# Side-chain substitutions in a minibinder against a DUF3467 protein

A phenylalanine projects from a β-strand at the centre of the binding site on the target, a DUF3467 domain-containing protein from Staphylococcaceae. Around it, methionines and leucines form a hydrophobic surface that extends onto a neighbouring helix.

The target sequence is: MEYKETDQSEIISEDVFYANSMGFNLNEDELILTFERRMPGVKPASQTIVVNPKAMKALRDGMDGLMNFYQETYVNEKVNENDRD

The starting design, a 94-residue minibinder, is: DPFSMRLNPDGSIDLWIDFRFLEEEAPGDPTLRTLLPFMMLKLALDTLYELKFKKDDKDDDKKFSDELVEEALEDMQEKAGIPEEEVAKRAKRN

Co-folded model of the target and the binder:
């Protein structure tokens, strides 16, 4: 009798990739994200991630949230401290 | 120009954002250096989302064209200029 084990391994993030350029390829079925690292004297590198195009809305909402958080926490608070006549 | 965009022969769209200018010739304003990449990413995502999901009253045979892509790129570049102006307005006191 053959038993199939259920793989219960957790997702492990093994790499951190610094990127200073990114690309999107949008086709009918996929959004393809390509992150590039291009630095003087360093071999160019890239990583590619394929996601469902529906992820665009979640990415937009996440960016909006980060921008609003930064604005309220660091920009607006700084302006209030410098509030002058 | 940090944005480029093109229509591929297979009908897909490439869009690229170059953030390298922030490493070398970034503005002196730390707020602009931090917010600009987020704004650029959001503009790119808004543009692609509208191209993919915003269906006007045309028929089901929607195809991207070079003219549509060129117009989207120009709009995105114009919108990128607005955030710098808005940051300048917030830094200026009454």
């Amino acid at each position: 009798m053959e038993y199939k084990e259920t793989d219960q391994s957790e997702i492990i993030s093994e790499d951190v990739f610094y990127a200073n350029s990114m690309g999107f390829n949008l086709n009918e079925d996929e959004l393809i994200l390509t992150f590039e690292r291009r630095m003087p004297g360093v071999k160019p590198a890239s990583q590619t991630i394929v996601v469902n195009p529906k992820a665009m809305k979640a990415l937009r909402d996440g960016m909006d949230g980060l921008m609003n958080f930064y604005q309220e926490t660091y920009v607006n608070e700084k302006v209030n401290e410098n509030d002058r006549d | 120009d940090p944005f480029s965009m093109r229509l591929n022969p297979d009908g897909s769209i490439d869009l690229w954002i170059d953030f390298r200018f922030l490493e070398e010739e970034a503005p002196g304003d730390p707020t602009l250096r931090t917010l600009l990449p987020f704004m650029m990413l959001k503009l790119a995502l808004d543009t692609l989302y509208e191209l993919k999901f915003k269906k006007d009253d045309k028929d089901d045979d929607k195809k991207f064209s070079d003219e549509l892509v060129e117009e989207a790129l120009e709009d995105m570049q114009e919108k990128a200029g607005i955030p710098e102006e808005e940051v300048a307005k917030r830094a200026k006191r009454n």

The binder's second strand makes backbone hydrogen bonds with target Met22, Phe24 and Leu26. Its first helix meets target Asn20, and its second lies along the target helix. All structures and outcomes here are computed, not measured, and reflect the modelled interface. Each variant is made from the current lead, initially the starting design, and compared with it. Residues belong to the binder unless marked as the target's.

## 1. Leu41Val/Leu48Arg

Both leucines lie on the second helix, Leu41 against target Met22 and Met63, and Leu48 against target Phe24 and Leu26. Predicted affinity decreases sharply, and no reliable complex emerges. Placing a charge on a hydrophobic patch is a likely cause, although the smaller valine may contribute.

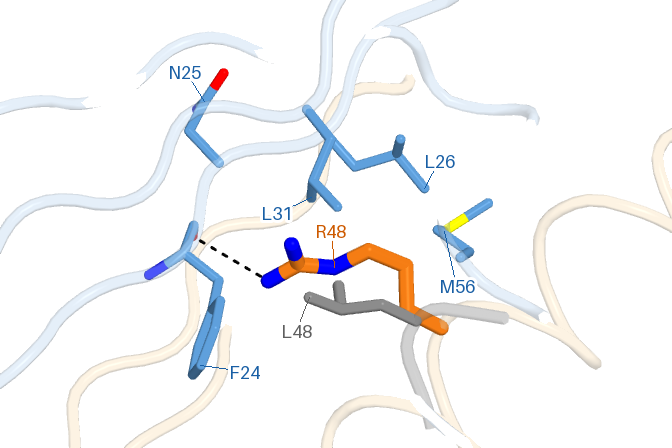
Leu48Arg is shown with the old side chain in gray, the new one in orange and target residues, including Phe24, Leu26 and Met56, in blue. In every panel, a dashed line is a polar contact in that particular model; the description keeps to bonds found in a majority of the models.

## 2. Trp16Tyr/Phe19Met/Leu48Phe

On the pairing strand, Trp16 covers target Met22, Gly23, Thr34 and Glu36. Phe19, in the first helix, contacts target Asn20 and shares a backbone hydrogen bond with it, while Leu48 meets target Phe24 and Leu26. The variant comes out far behind in the prediction. Its placement is too uncertain to trace the loss to one substitution.

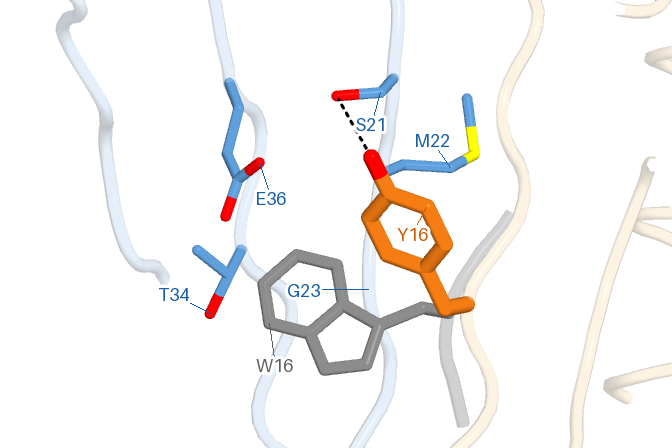
Trp16Tyr appears beside target Met22, Gly23, Thr34 and Glu36.

## 3. Ile13Phe/Phe19Tyr/Tyr49Gln

Ile13 and Phe19 make backbone hydrogen bonds with target Leu26 and Asn20, respectively, and Tyr49 in the second helix grazes target Met56, Lys57 and Arg60. The combination is predicted to weaken binding greatly. No dependable binding mode remains, so contacts cannot explain the result.

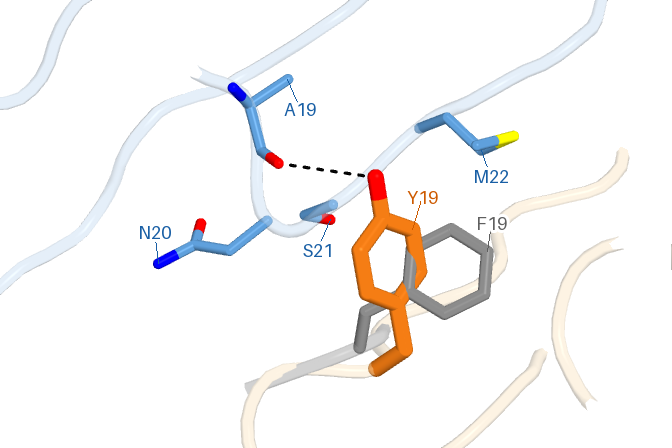
Phe19Tyr is drawn with target Asn20, Ser21 and Met22.

## 4. Asp14Phe/Phe19Gln/Leu35Val

Strand residue Asp14 hydrogen-bonds to target Asn25, Phe19 engages target Asn20, and Leu35 in the second helix leans on target Tyr70. Predicted affinity is lower. Val35 touches target Tyr70 and Val75, but Phe14 and Gln19 make only glancing contact, and Ile17 loses its backbone hydrogen bond to target Ser21. The loss of hydrogen bonds along the target strand probably outweighs the valine's added contact.

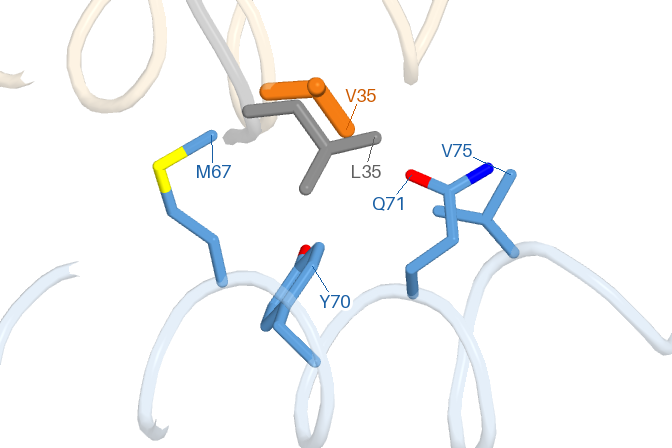
Leu35Val is shown near target Met67, Tyr70 and Val75.

## 5. Lys42Arg/Ala44His

In the second helix, Lys42 forms a salt bridge with target Asp64 and touches target Met67, while Ala44 just reaches target Phe24. The pair is predicted to be very harmful, leaving no trustworthy model of the complex. Arginine preserves the charge, so crowding by histidine is the more plausible explanation, though neither change is isolated.

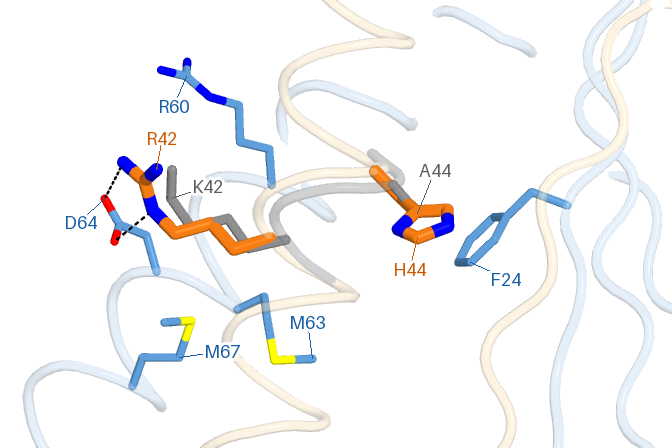
Lys42Arg/Ala44His appears with target Phe24, Arg60, Asp64 and Met67.

## 6. Phe38Leu/Leu41Ile

Phe38 rests against target Met63, Leu66 and Met67, and Leu41, one helical turn along, spans target Met22 and Met63. Predicted affinity increases, and this variant becomes the current lead. Both new residues keep those partners. Lys42 gains contact with target Met63 and Ala44 settles against target Phe24, although binder Thr34 loses its hydrogen bond to target Tyr70. Together, the reshaped hydrophobic side chains may let the helix seat more snugly.

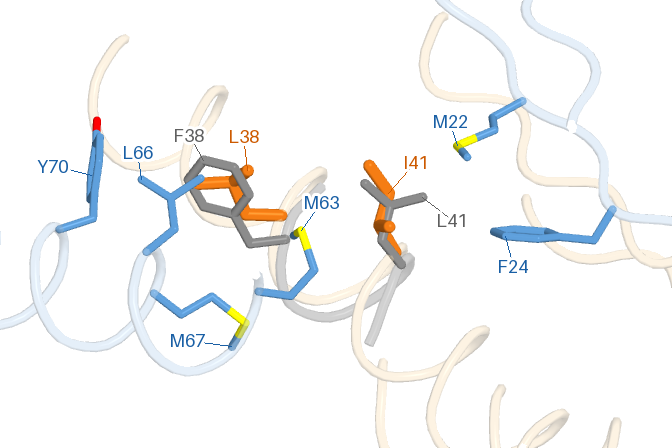
Phe38Leu/Leu41Ile is drawn among target Met22, Met63, Leu66 and Met67.

## 7. Trp16His/Arg20Asp/Leu73Tyr

Trp16 lies across the target sheet, Arg20 in the first helix touches target Asn20, and Leu73 in the third has no persistent target contact. Predicted affinity is about the same, and the current lead stands. His16 keeps target Met22 and hydrogen-bonds to target Glu36, while Asp20 hydrogen-bonds to target Asn20. These polar contacts may offset the loss of tryptophan's broad surface.

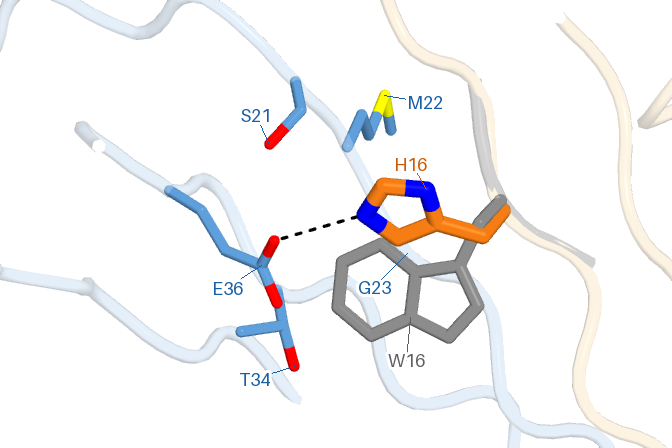
Trp16His is shown with target Met22, Thr34 and Glu36.

## 8. Ile13Val/Arg20Asp/Leu45Phe

Ile13 pairs with target Leu26, Arg20 meets target Asn20, and Leu45 in the second helix sits among target Phe24, Leu59 and Arg60. Predicted affinity is much lower. Val13 keeps the backbone pairing, Asp20 hydrogen-bonds to target Asn20, and Phe45 additionally reaches target Met63. The contacts reveal no clear defect, but the larger ring may fit poorly between the target's strand and helix.

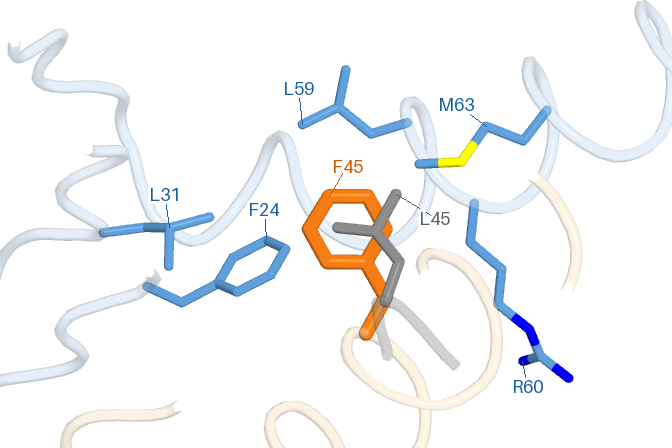
Leu45Phe appears among target Phe24, Leu59, Arg60 and Met63.

## 9. Leu15Ile/Lys42Ala/Arg90Tyr

Strand residue Leu15 pairs with and rests on target Phe24. Lys42 bridges to target Asp64 but lies near the like charge of target Arg60, and Arg90 in the third helix has no stable target partner. The set is predicted to be harmless, but is not retained. Ile15 keeps only its backbone bond, Ala42 contacts target Arg60 and Met63, and Tyr90 reaches target Gln71. Relief of charge repulsion may compensate for the missing salt bridge.

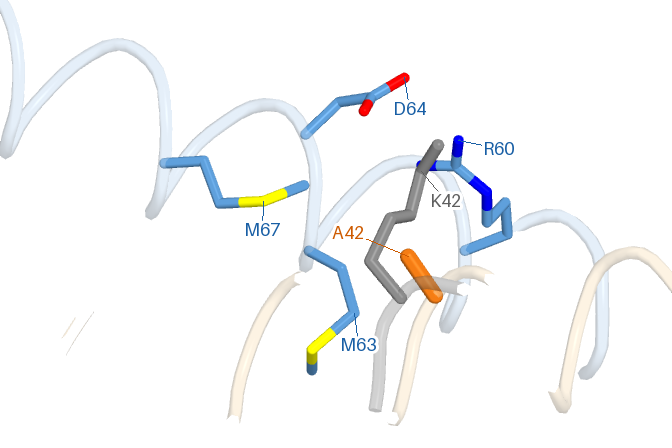
Lys42Ala is drawn opposite target Arg60, Met63, Asp64 and Met67.

## 10. Leu38Met/Phe53His

Leu38 contacts target Met63, Leu66 and Met67, while Phe53, late in the same helix, touches target Pro53 and Met56. The variant comes out about level in the prediction and is set aside. Met38 extends to target Tyr70, whereas His53 makes no lasting contact. A gain and a loss may cancel, or both may matter little.

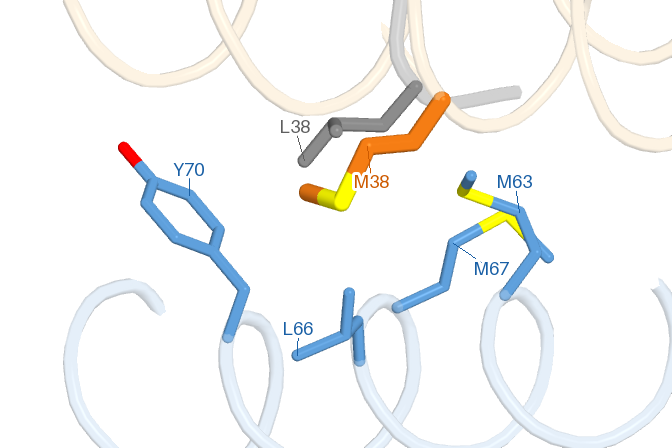
Leu38Met is shown against target Met63, Leu66, Met67 and Tyr70.

## 11. Pro30Glu/Lys42Asn/Tyr49Trp

Along the second helix, Pro30 brushes target Tyr70, Lys42 pairs with target Asp64, and Tyr49 lies against target Met56, Lys57 and Arg60. Predicted affinity hardly changes, so the current lead remains. Glu30 stays peripheral, Asn42 touches target Arg60, Met63 and Met67, and Trp49 meets target Lys54, Met56 and Lys57. The salt bridge again appears dispensable.

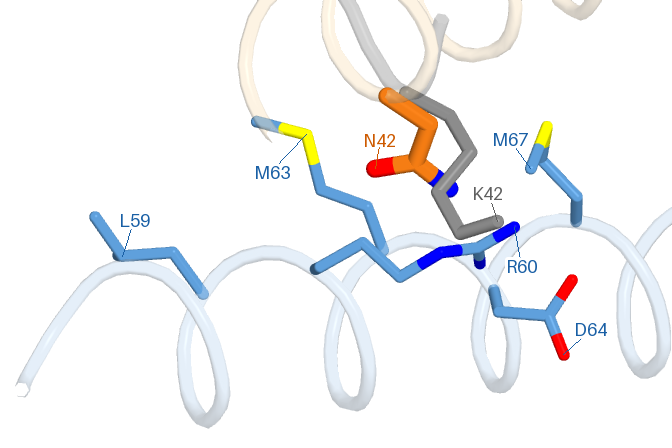
Lys42Asn appears near target Arg60, Met63, Asp64 and Met67.

## 12. Lys55Met/Asp56Lys

Lys55 and Asp56 sit at the far end of the second helix, without consistent target contact. Replacing them is predicted to be harmless, and the current lead is kept. Neither new side chain engages the target, which probably explains the indifference to their charge.

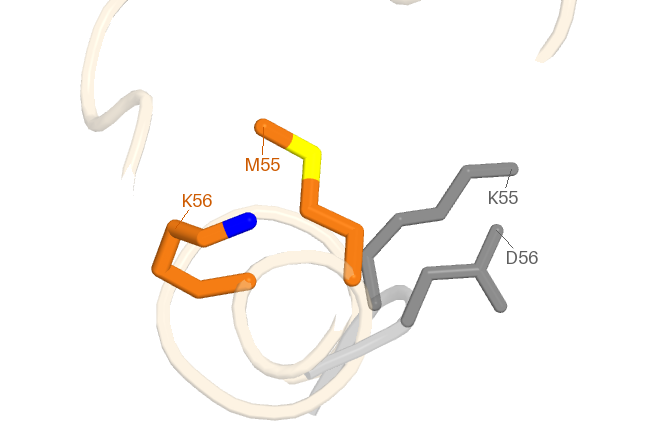
Lys55Met/Asp56Lys is shown with the old binder superimposed on the new pose and no target residue close enough to draw.

## 13. Leu48Thr/Tyr49Phe

Leu48 covers target Phe24 and Leu26, while its neighbour Tyr49 faces target Met56, Lys57 and Arg60. This pair is predicted to weaken binding substantially. Thr48 no longer reaches target Phe24, and Phe49 loses target Lys57. The short, polar threonine probably leaves the hydrophobic patch poorly covered, although removal of the tyrosine hydroxyl may also count.

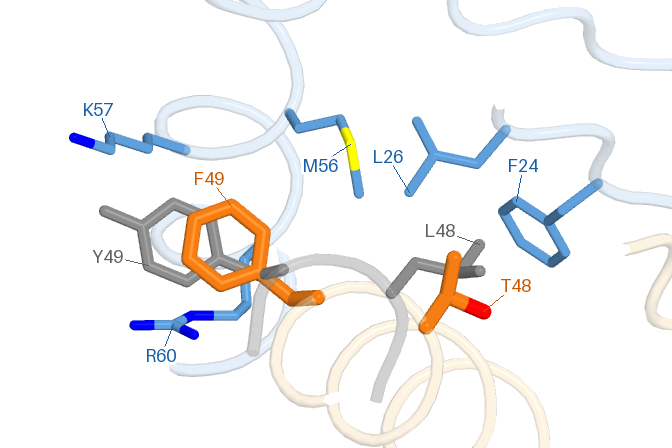
Leu48Thr/Tyr49Phe is drawn with target Phe24, Leu26, Met56, Lys57 and Arg60.

## 14. Ile41Arg/Leu48Met

Ile41 sits against target Met22 and Met63, and Leu48 against target Phe24 and Leu26. The variant falls far behind in the prediction, with no well-defined bound arrangement. Burying arginine between methionines is likely to be costly, and the flexible Met48 may add to the penalty.

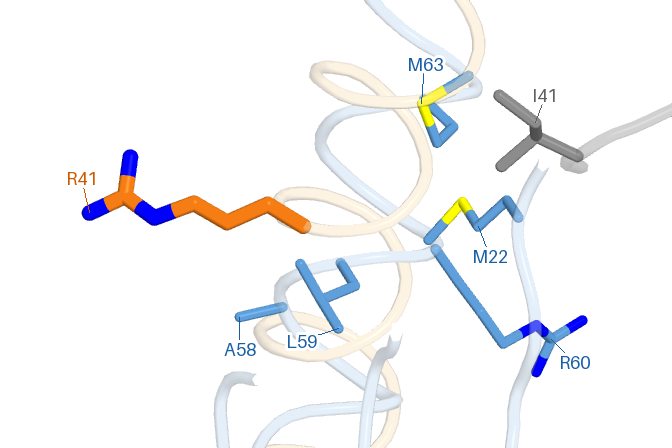
Ile41Arg is shown near target Met22, Leu59 and Met63, with the variant superimposed on the earlier design's pose.

## 15. Phe19Tyr/Lys52Ile/Phe53Tyr

Phe19 contacts target Asn20 and Ser21. In the second helix, Lys52 touches target Leu26 and Met56 and hydrogen-bonds to the backbone of target Glu28, while Phe53 meets target Pro53 and Met56. Predicted affinity decreases. Tyr19 loses the backbone bond to target Asn20, Ile52 keeps only the nonpolar contacts, and Tyr53 disengages. The missing hydrogen bonds are plausible causes, since losing contact at position 53 is tolerated in variant 10.

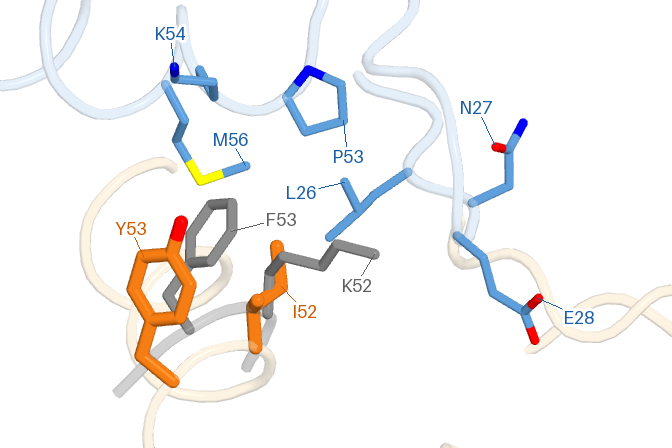
Lys52Ile/Phe53Tyr appears beside target Leu26, Glu28, Pro53 and Met56.

## 16. Leu45Phe/Lys52Leu

Leu45 nestles among target Phe24, Leu59 and Arg60, and Lys52 reaches target Leu26, Glu28 and Met56. Together the substitutions are predicted to be harmful. Phe45 again adds target Met63, while Leu52 gives up the lysine's partners and only skims target Pro53. Either excess bulk at position 45 or lost anchoring at position 52 could be responsible.

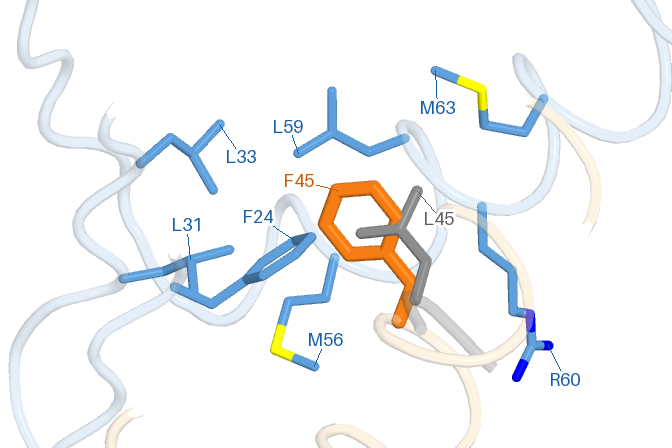
Leu45Phe is drawn with target Phe24, Met56, Leu59, Arg60 and Met63.

## 17. Leu15Ile/Leu35Trp

Leu15 pairs with target Phe24 and lies against it, and Leu35 touches target Tyr70. Predicted affinity is essentially unchanged, and neither substitution is carried forward. Ile15 preserves both interactions, while Trp35 adds target Met67. These sites seem to accept other hydrophobic shapes without rewarding extra bulk.

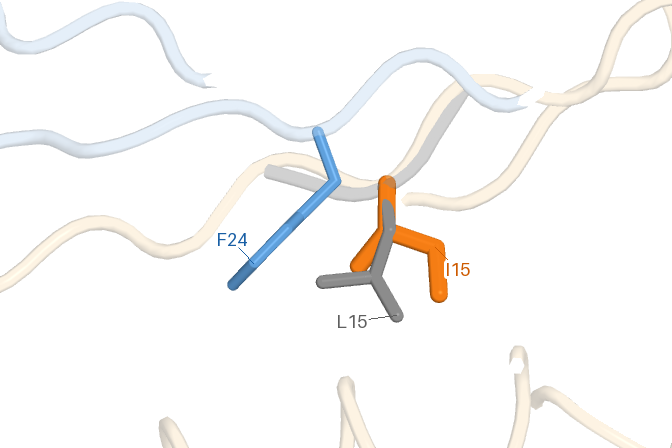
Leu15Ile is shown next to target Phe24.

## 18. Ile13Val/Trp16His/Tyr49Leu

Ile13 pairs with target Leu26, Trp16 spreads over the target sheet, and Tyr49 contacts target Met56, Lys57 and Arg60. The variant comes out ahead in the prediction and becomes the current lead. Val13 and Leu49 keep their predecessors' partners, and His16 touches target Met22 and hydrogen-bonds to target Glu36. Ile17 gains contact with target Phe24 and Glu23 a hydrogen bond to target Asn20, while losses include the Lys42 salt bridge. The smaller side chains may improve the fit jointly, but none can be credited alone, as Trp16His and Ile13Val also occur in variants 7 and 8, respectively.

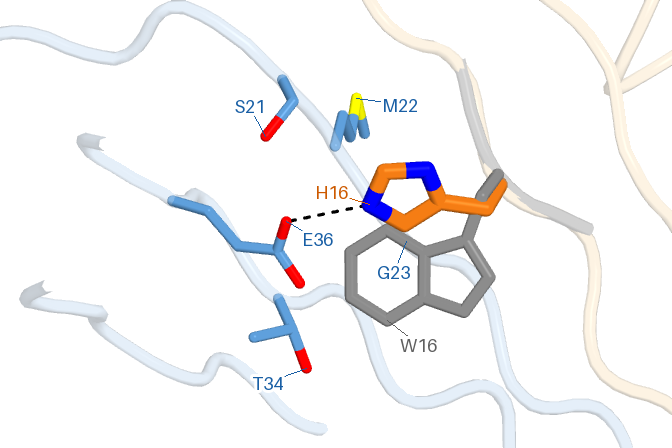
Trp16His appears alongside target Ser21, Met22 and Glu36.

## The resulting design and the target's preferences

The best design overall is variant 18: DPFSMRLNPDGSVDLHIDFRFLEEEAPGDPTLRTLLPLMMIKLALDTLLELKFKKDDKDDDKKFSDELVEEALEDMQEKAGIPEEEVAKRAKRN

It carries Ile13Val/Trp16His/Phe38Leu/Leu41Ile/Tyr49Leu. Its predicted affinity is much higher than that of the starting design, and its interface is modelled with confidence.

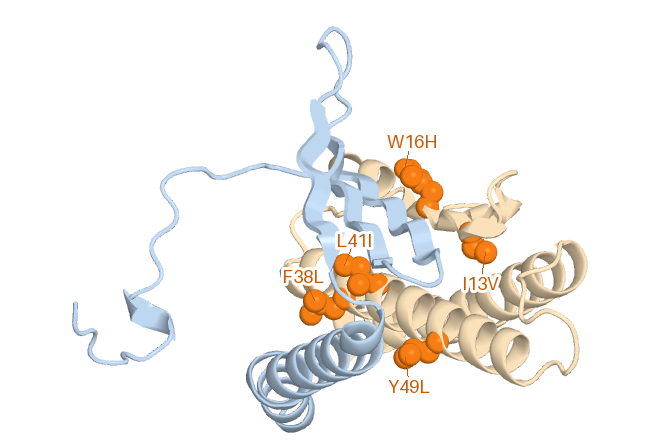
The whole final complex is shown with the target in pale blue, the binder in pale orange and the side chains that differ from the start as orange spheres.

The predictions favor a binder that extends the target's sheet and covers the adjoining hydrophobic surface with a helix. Because substitutions come in groups, preferences at single positions remain inferences. Binder positions 13, 15 and 17 supply backbone pairing to target Leu26, Phe24 and Met22, and aliphatic side chains suit them. Histidine at 16 offers a polar partner for target Glu36. Asp14 and Phe19 are best kept beside target Asn25 and Asn20, since every variant replacing either comes out behind in the prediction.

On the helix, the predictions favor medium-sized aliphatic residues: leucine at 38 and isoleucine at 41 against the target's methionines, leucines at 45 and 48 around target Phe24, and leucine at 49 by target Met56. Position 44 appears to need a small side chain, and lysine is preferred to aliphatic residues at 52. Positions 35, 55 and 56 look more permissive, and position 42 can do without its salt bridge. The changes to avoid are charge at 41 or 48, bulky rings at 44 or 45, and replacement of Leu48 generally, which accompanies a large predicted loss every time it is tried.